Designing a nanobody against the toxin CcdB

The surface of CcdB that this nanobody covers combines strands, loops and short helices, and offers nonpolar side chains, charged groups and exposed backbone. The nanobody meets it with its three CDR loops and part of its framework.

Target sequence: MARFDVYRNEHAASSKRFPYLLSVQSELLEDLRTCVVIPLGKAATVSGKPMEKLMPAVTLDGDTWVMYTPELAAVPVAILRKRVGNLQDQRHAILGAIDFLFSGI

Starting binder: QVQLVESGGGLVQPGGSLRLSCAASGFTLSDSSNYWVRQAPGKGPEWLSHMSLFMGTIKYTDSVKGRFTISRDNAKNTLYLQMNSLKPDDTAVYYCVALDFEEDIYLYWGQGTQVTVSS

Predicted complex (target, then binder):
């Protein structure tokens, strides 16, 4: 498991809304039984404040997905089974969204 | 048609308590993810607490953990934030936010309610 690995979401209750899970946990923490993920889903209609920095678009195998950064959660490592890619090359947008969630900058 | 209306803000002394309410209309809160967000003067928004549909979890940021409690009354379609042990640093506009997943994905914001903690 590497930082910014993307997995298929196999949690039936949420997999339709969020087909993929983006791991944002540091590689130095890979011995933990949980992993911090951000779900990826299709674009949202936003009523109110612009959310481009908080919920950026990312590209996975030519398709565009939106990071639902406010849905960030720790999940059991055991559910992260089907790796479909890695978004290391988009890490600045990903880290920017995480910083924005916690600091607003 | 969709609205989130916050209420319960006001002036309170340090150490005091307030309960914020967010009445939703036009959609069902229990079918959405629900959040409390605050924005203090000169600062960016801080996402304090959520009731997430993604993993069915309740989470708090460290600055409010143990002092603030998010809850929801599904019969009234209303979200709450119980705020205890208030500090001057809690002074901000507090927003109710919902991520609704019915047909399309919508992110809704309320108008906000002012909380001022000052002696």
């Amino acid at each position: 498991m590497a930082r910014f690995d993307v997995y298929r979401n196999e949690h039936a209750a949420s997999s339709k809304r969020f087909p993929y899970l983006l791991s944002v946990q540091s590689e130095l923490l890979e011995d933990l039984r949980t992993c911090v993920v951000i779900p990826l889903g299709k674009a949202a209609t936003v009523s109110g404040k612009p959310m481009e920095k908080l919920m950026p678009a990312v590209t996975l195998d030519g398709d565009t997905w939106v990071m639902y950064t406010p849905e960030l959660a720790a999940v059991p490592v055991a559910i992260l089974r089907k790796r479909v890619g890695n978004l290391q090359d988009q890490r600045h947008a990903i880290l920017g969204a995480i910083d924005f969630l916690f600091s607003g900058i | 048609q969709v609205q989130l209306v916050e209420s319960g803000g006001g002036l309170v002394q340090p150490g005091g308590s307030l309960r914020l309410s967010c009445a939703a209309s036009g959609f069902t809160l229990s079918d959405s993810s629900n959040y409390w967000v605050r924005q203090a003067p000169g600062k960016g928004p801080e996402w304090l607490s959520h009731m997430s549909l993604f993993m069915g979890t309740i989470k708090y940021t460290d600055s409010v953990k143990g002092r603030f409690t998010i809850s929801r009354d599904n019969a009234k379609n209303t979200l709450y934030l119980q705020m205890n042990s208030l500090k001057p640093d809690d002074t901000a506009v507090y927003y109710c936010v919902a991520l609704d997943f019915e047909e399309d994905i919508y992110l809704y914001w309320g108008q906000g309610t002012q909380v001022t903690v000052s002696s």

Numbering runs sequentially along each chain, not by an antibody scheme. No experiment stands behind these structures and outcomes; all are computed predictions. Each round mutates the incumbent, the best design so far. Mutations are always in the binder, and the residues they touch are CcdB's.

Round 1 tries F54L, L99F and Y106S. In CDR2, F54 sits among CcdB S14, F18, L21, V37, P39, E71 and A73. In CDR3, L99 rests on CcdB Y68 and E71, and Y106 on T45. Does the variant gain or lose predicted affinity?

Prediction: It loses affinity, and the model cannot place it reliably. Leucine may underfill the largely nonpolar pocket that holds F54, though the other mutations could contribute.

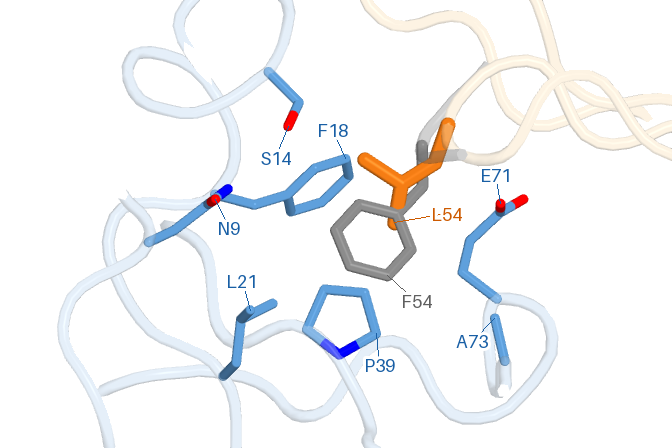
F54L near CcdB F18, L21 and P39, with the old side chain gray, the new one orange and target residues blue. Throughout, dashed lines are the polar contacts of just the one model drawn; only those that persist from model to model count as bonds in the text.

Round 2 tries S33H, Y35L and Y108L. In CDR1, S33 and Y35 both hydrogen-bond to CcdB E71, and Y35 also leans on P70. CDR3's Y108 touches CcdB S47. A colleague expects poorer binding than the incumbent's; do you agree?

Prediction: Binding is poorer, with no dependable binding mode. Histidine may be too bulky to stand in for the small serine beside the glutamate.

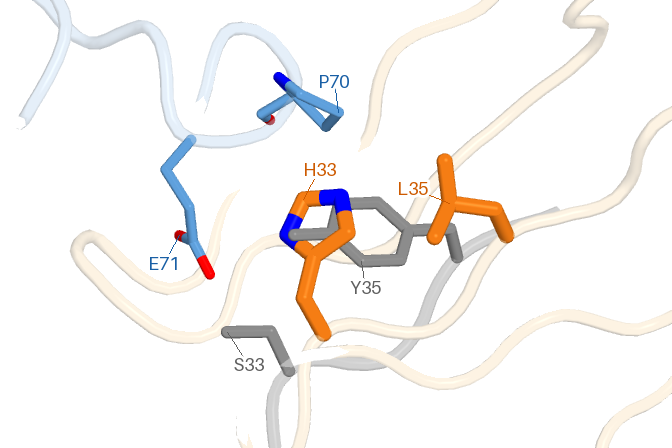
S33H and Y35L beside CcdB P70 and E71.

Round 3 tries S32A, L99I and I105P. CDR1's S32 has no lasting contact, and L99 rests on CcdB Y68 and E71. CDR3's I105 touches CcdB A44 and Y68 and pairs its backbone with T45. What does this do to predicted affinity?

Prediction: It raises it, and all three mutations carry forward. I99 lies against CcdB M55 and Y68, a suitably nonpolar setting. P105 meets CcdB K42 and A44 and keeps the T45 bond, while A32 stays out of contact. In the framework, E46 reaches CcdB G104 and I105, but Y35 in CDR1 loses its bond to CcdB E71. Proline may stiffen CDR3 in a useful shape, although no mutation is tested alone.

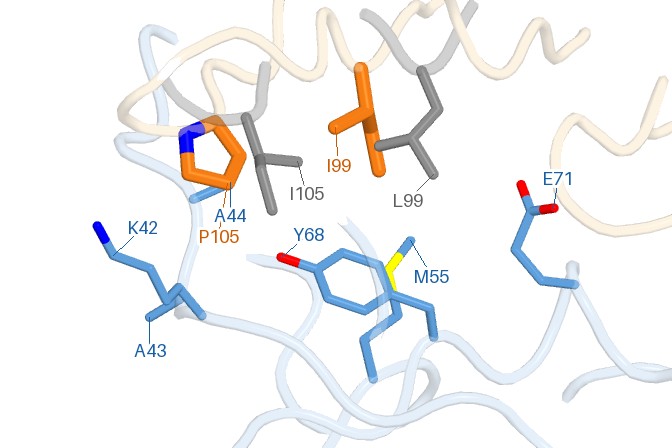
I105P and L99I with CcdB K42, A44, M55 and Y68.

Round 4 tries L53V, F101R, P105Y and Y108H. CDR2's L53 touches CcdB R17 and bonds through its backbone to E71. CDR3's F101 lies on CcdB R17, F18 and Y68, P105 on K42 and A44, and Y108 grazes S47. What would you predict for target engagement?

Prediction: Probably much weaker engagement, and no clear placement emerges. One plausible cost is that arginine replaces aromatic packing with a positive charge beside CcdB R17.

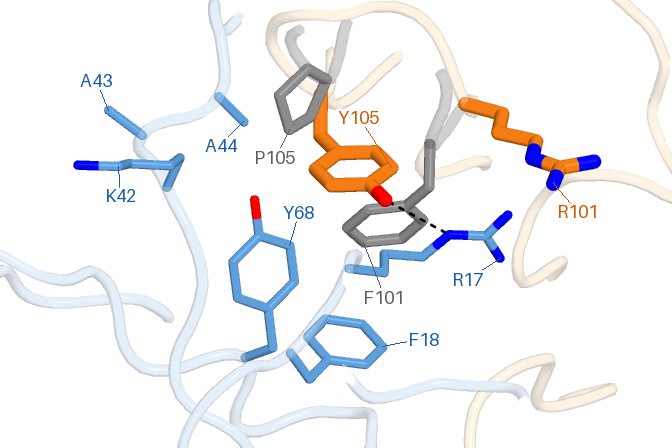
P105Y and F101R with CcdB R17, F18, K42 and Y68.

Round 5 tries F54L, Y106M and Y108F. F54 fills its pocket, now including CcdB V75, while Y106 touches T45 and Y108 brushes S47. Is the modelled variant better, worse or tied?

Prediction: Far worse, without a trustworthy pose. F54L recurs from round 1 with different companions, which raises suspicion that the pocket needs the aromatic ring.

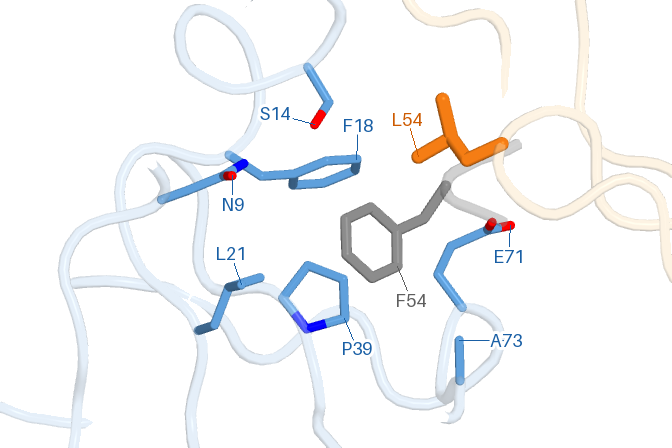
F54L among CcdB S14, F18, L21 and P39.

Round 6 tries K59D, Y106W and L107Q. CDR2's K59 hydrogen-bonds to the backbone of CcdB P70 and L72, and Y106 touches T45. CDR3's L107 pairs its backbone with CcdB T45 and S47 and nestles against V46 and M51. What is the expected impact on binding strength?

Prediction: It decreases sharply, and the binder's position becomes uncertain. Aspartate cannot donate hydrogen bonds to backbone carbonyls as lysine can, and polar glutamine probably suits the valine and methionine poorly.

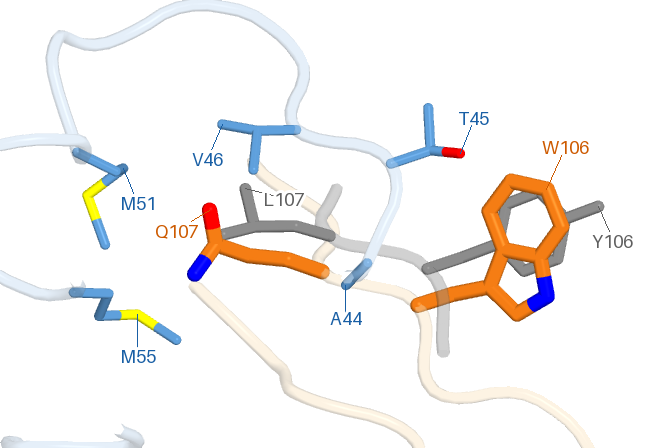
L107Q and Y106W with CcdB T45, V46 and M51.

Round 7 tries F54L, T57N and I99P. F54 occupies its pocket, CDR2's T57 skims CcdB L72, and I99 rests on CcdB M55 and Y68. Is predicted affinity gained or lost?

Prediction: Much is lost, and the model settles on no convincing complex. Besides the missing ring at 54, proline may distort the base of CDR3.

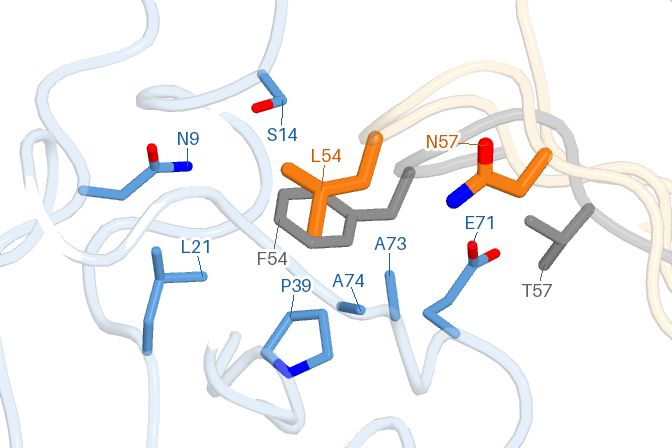
F54L and T57N with CcdB L21, P39, E71 and A73.

Round 8 tries D104G, P105K, Y106Q and Y108F, all in CDR3. D104 forms a salt bridge with CcdB K42, P105 touches K42 and A44, Y106 touches T45, and Y108 brushes S47. Would you tell a colleague to expect poorer, stronger or comparable binding?

Prediction: Far poorer, with no reliable placement. Removing the acid and adding a lysine may turn attraction to CcdB K42 into repulsion, and glycine may loosen the loop.

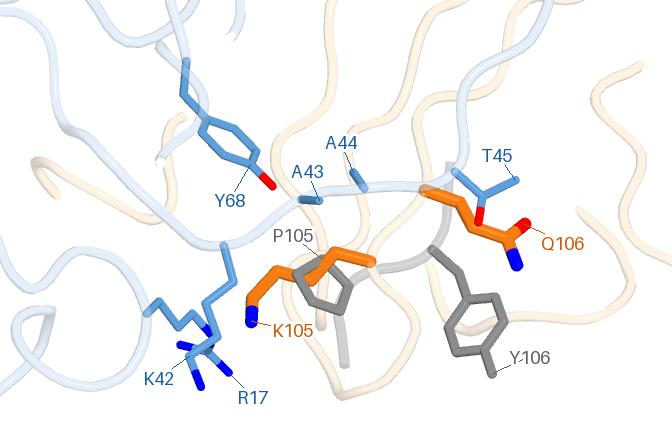
P105K and Y106Q with CcdB K42, A44 and T45.

Round 9 tries D31Q and S52G. CDR1's D31 only grazes CcdB R17, and CDR2's S52 hydrogen-bonds to CcdB E71. What happens to predicted affinity?

Prediction: It rises greatly, and both mutations enter the incumbent. Q31 still only grazes CcdB R17, and G52 gives up the hydrogen bond. Elsewhere, framework W47 gains contact with CcdB L101 and G104, and the binder's K59 also reaches L101. Glycine may let CDR2 relax and the binder seat more closely, but the local contacts do not explain the gain.

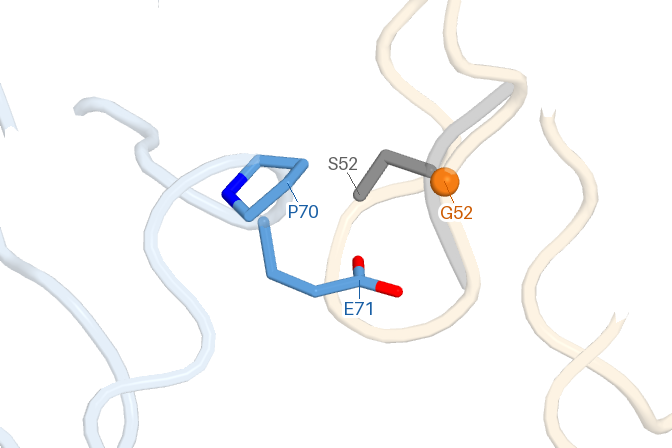
S52G beside CcdB P70 and E71.

Round 10 tries L53I, T57R, P105I and Y106K. L53 touches CcdB R17, T57 skims P70, L72 and A73, P105 meets K42 and A44, and Y106 lies on T45 and S47. What consequence do you predict for engagement?

Prediction: Probably much weaker engagement. The pose shifts: I53 adds contact with CcdB F18, R57 bonds to the backbone of A74, and K106 touches S47. The binder's new I105 meets CcdB A44, V46 and M55. Meanwhile Y35 leaves CcdB P70, and framework Q39 loses its bond to CcdB K49. The new contacts apparently do not repay the displacement.

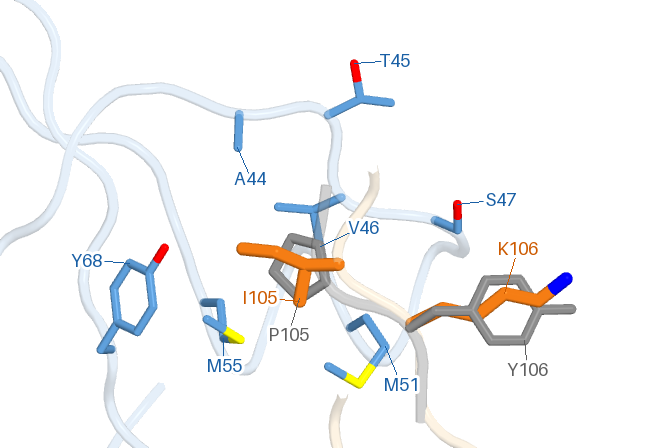
P105I and Y106K with CcdB A44, T45, V46 and S47, the old binder laid onto the new pose.

Round 11 tries Q31D, G52K and Y106M. Q31 brushes CcdB R17, G52 brushes E71, and Y106 lies on T45 and S47. Would you tag the modelled variant better, worse or tied?

Prediction: Far worse, and it cannot be placed with confidence. Lysine could in principle pair with CcdB E71, but position 52 may have no room for it.

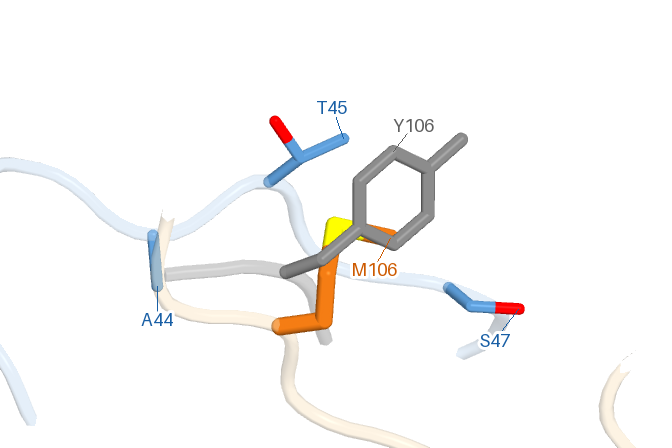
Y106M with CcdB A44, T45 and S47.

Round 12 tries Q31D, G52S and P105I. Q31 and G52 lightly touch CcdB R17 and E71, respectively, and P105 meets K42 and A44. How is computed binding strength affected?

Prediction: It decreases greatly. D31 makes no lasting contact, and the binder's I105 adds CcdB Y68. S52 and Y35 both regain hydrogen bonds to CcdB E71, but framework E46 and W47 lose CcdB G104. The mutations undo round 9 and part of round 3, and the result suggests that framework seating matters more than extra bonds to the glutamate.

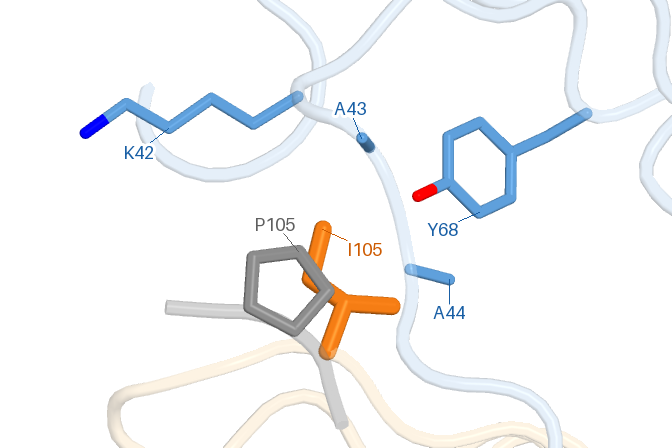
P105I with CcdB K42, A44 and Y68.

Round 13 tries S33R, L53R, F54M and M55W. S33 bonds to CcdB E71, L53 touches R17, and F54 fills its pocket. The binder's M55, in CDR2, covers CcdB A73 and V75. Does predicted affinity go up or down?

Prediction: Far down, with no credible pose. Three larger side chains may crowd the interface, while R53 brings like charge toward CcdB R17.

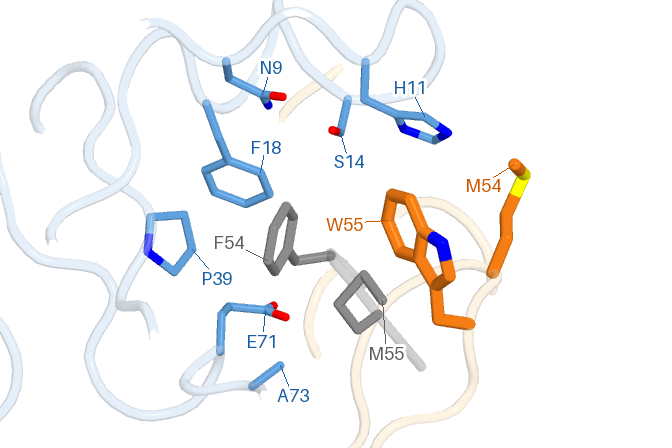
F54M and M55W with CcdB F18, P39 and A73, the variant laid onto the earlier design's pose.

Round 14 tries Y35G, L53F, F54L and K59Y. Y35 leans on CcdB P70, L53 touches R17, F54 fills its pocket, and K59 bonds to the backbone of P70 and L72. Your colleague expects poorer binding; what is your opinion?

Prediction: Binding is far poorer. G35 loses contact, F53 adds CcdB F18, and Y59 trades the backbone bonds for packing against CcdB L101 and F102. Within the pocket, L54 packs against only CcdB F18 and P39, supporting the idea that leucine underfills it.

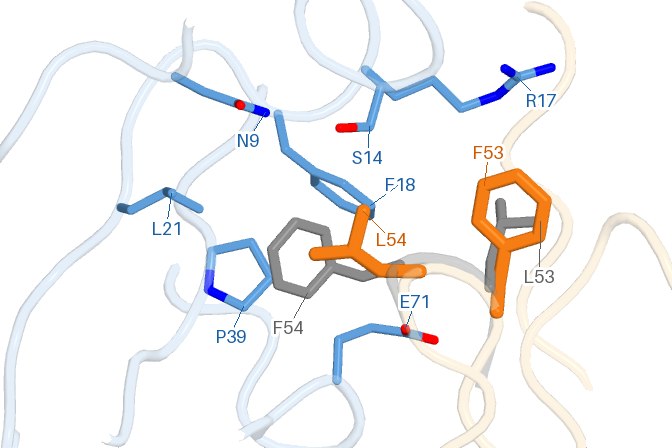
F54L and L53F with CcdB R17, F18 and P39.

Round 15 tries L53Y and F54E. L53 lies against CcdB R17, and F54 sits among F18, L21, V37 and their neighbours. What does the pair do to predicted affinity?

Prediction: It reduces it greatly, leaving the pose unresolved. Burying a negative charge in a greasy pocket, close to CcdB E71, is probably costly.

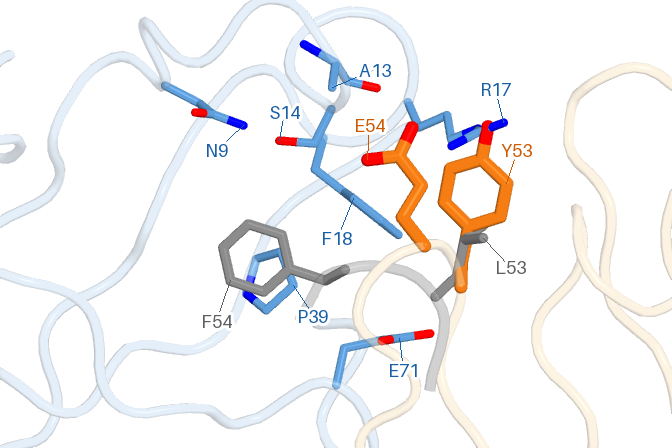
F54E and L53Y with CcdB R17, F18 and E71, the variant laid onto the earlier design's pose.

Round 16 tries Y35K, F54S and Y106V. Y35 touches CcdB P70, F54 fills its pocket, and Y106 lies on T45 and S47. How do you expect engagement to change?

Prediction: Probably much weaker engagement, with no settled binding mode. Serine would leave the pocket mostly empty, and lysine would put a charge against the nonpolar ring of CcdB P70.

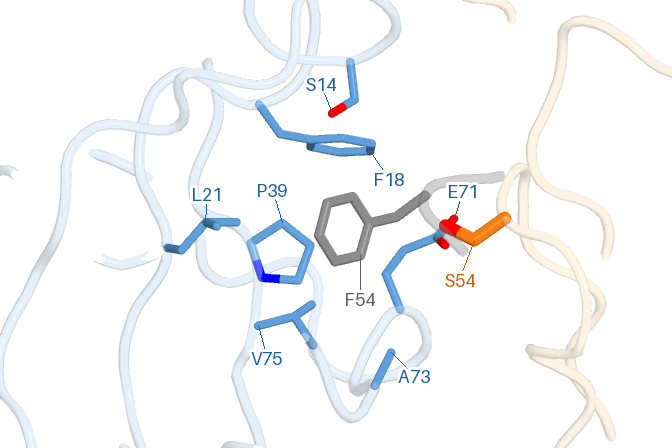
F54S with CcdB F18, L21, P39 and V75, the variant laid onto the earlier design's pose.

Round 17 tries Q31D, Y35F, E102S and Y106K. Q31 brushes CcdB R17, Y35 touches P70, CDR3's E102 has no lasting contact, and Y106 lies on T45 and S47. Is the modelled result better, worse or a tie?

Prediction: Better, and all four mutations carry forward. D31 now forms a salt bridge with CcdB R17, and F35 nestles against CcdB M51, M55 and P70. S102 stays out of contact, and K106 only grazes CcdB A44 and T45. Dropping the hydroxyl at 35, which no longer bonded to CcdB E71, plausibly suits the methionines, though the credit cannot be divided. Success with D31 restored also hints that glycine drove round 9.

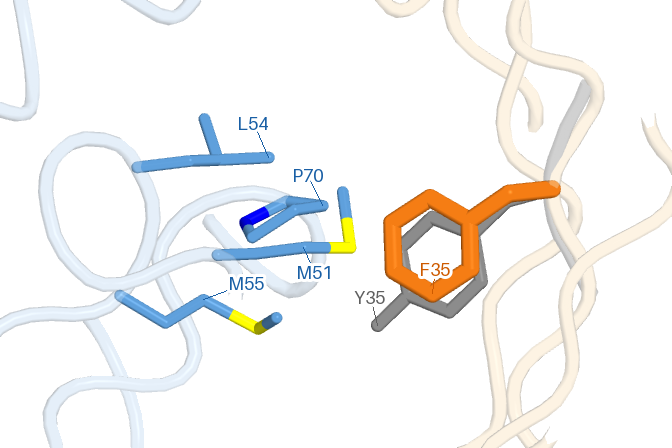
Y35F with CcdB M51, L54, M55 and P70.

Round 18 tries L53G, F54I and D104N. L53 touches CcdB R17, F54 fills its pocket, and D104 pairs with K42. What is the impact on computed binding strength?

Prediction: It decreases greatly. G53 keeps only its backbone bond to CcdB E71, and I54 touches just S14, R17 and F18. Neutral N104 loses the salt bridge. Both the emptier pocket and the lost charge pair probably contribute.

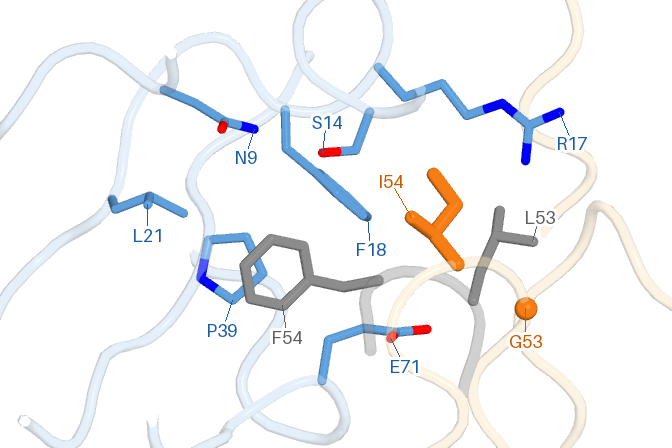
F54I and L53G with CcdB S14, R17, F18 and E71.

The best design is that of round 17, predicted to bind far better than the start and modelled with a confident interface. It carries S32A, Y35F, S52G, L99I, E102S, I105P and Y106K.

Final binder: QVQLVESGGGLVQPGGSLRLSCAASGFTLSDASNFWVRQAPGKGPEWLSHMGLFMGTIKYTDSVKGRFTISRDNAKNTLYLQMNSLKPDDTAVYYCVAIDFSEDPKLYWGQGTQVTVSS

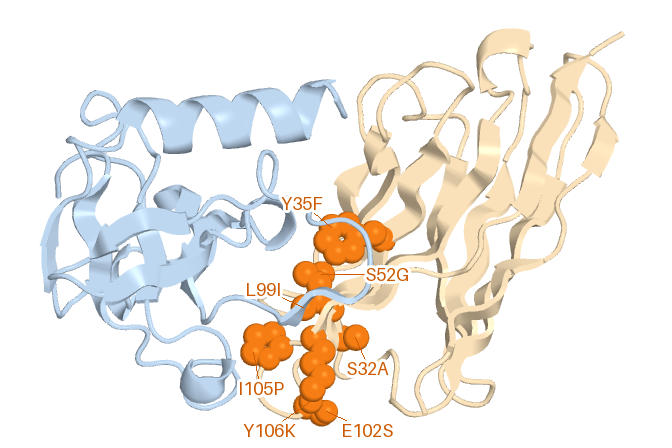
The final complex, with CcdB pale blue, the binder pale orange and side chains that differ from the start as orange spheres.

The predictions favor phenylalanine at binder position 54, filling the pocket around CcdB F18, L21, V37 and P39. Every variant replacing it fares worse, although each also carries other mutations. They also favor nonpolar F35, I99 and L107 against the patch formed by CcdB M51, M55 and Y68, with F101 beside CcdB F18 and framework W47 against CcdB's C-terminal residues.

Around this core, the favored design places acids at 31 and 104 opposite CcdB R17 and K42, a small hydrogen-bonding serine at 33 for CcdB E71, and lysine at 59 for the nearby backbone. It has glycine at 52 and proline at 105, with the CDR3 backbone paired to CcdB T45 and S47. The predictions discourage shrinking or charging position 54, crowding position 52, placing positive charge beside CcdB R17 or K42, and adding local contacts at the expense of the binder's overall seating.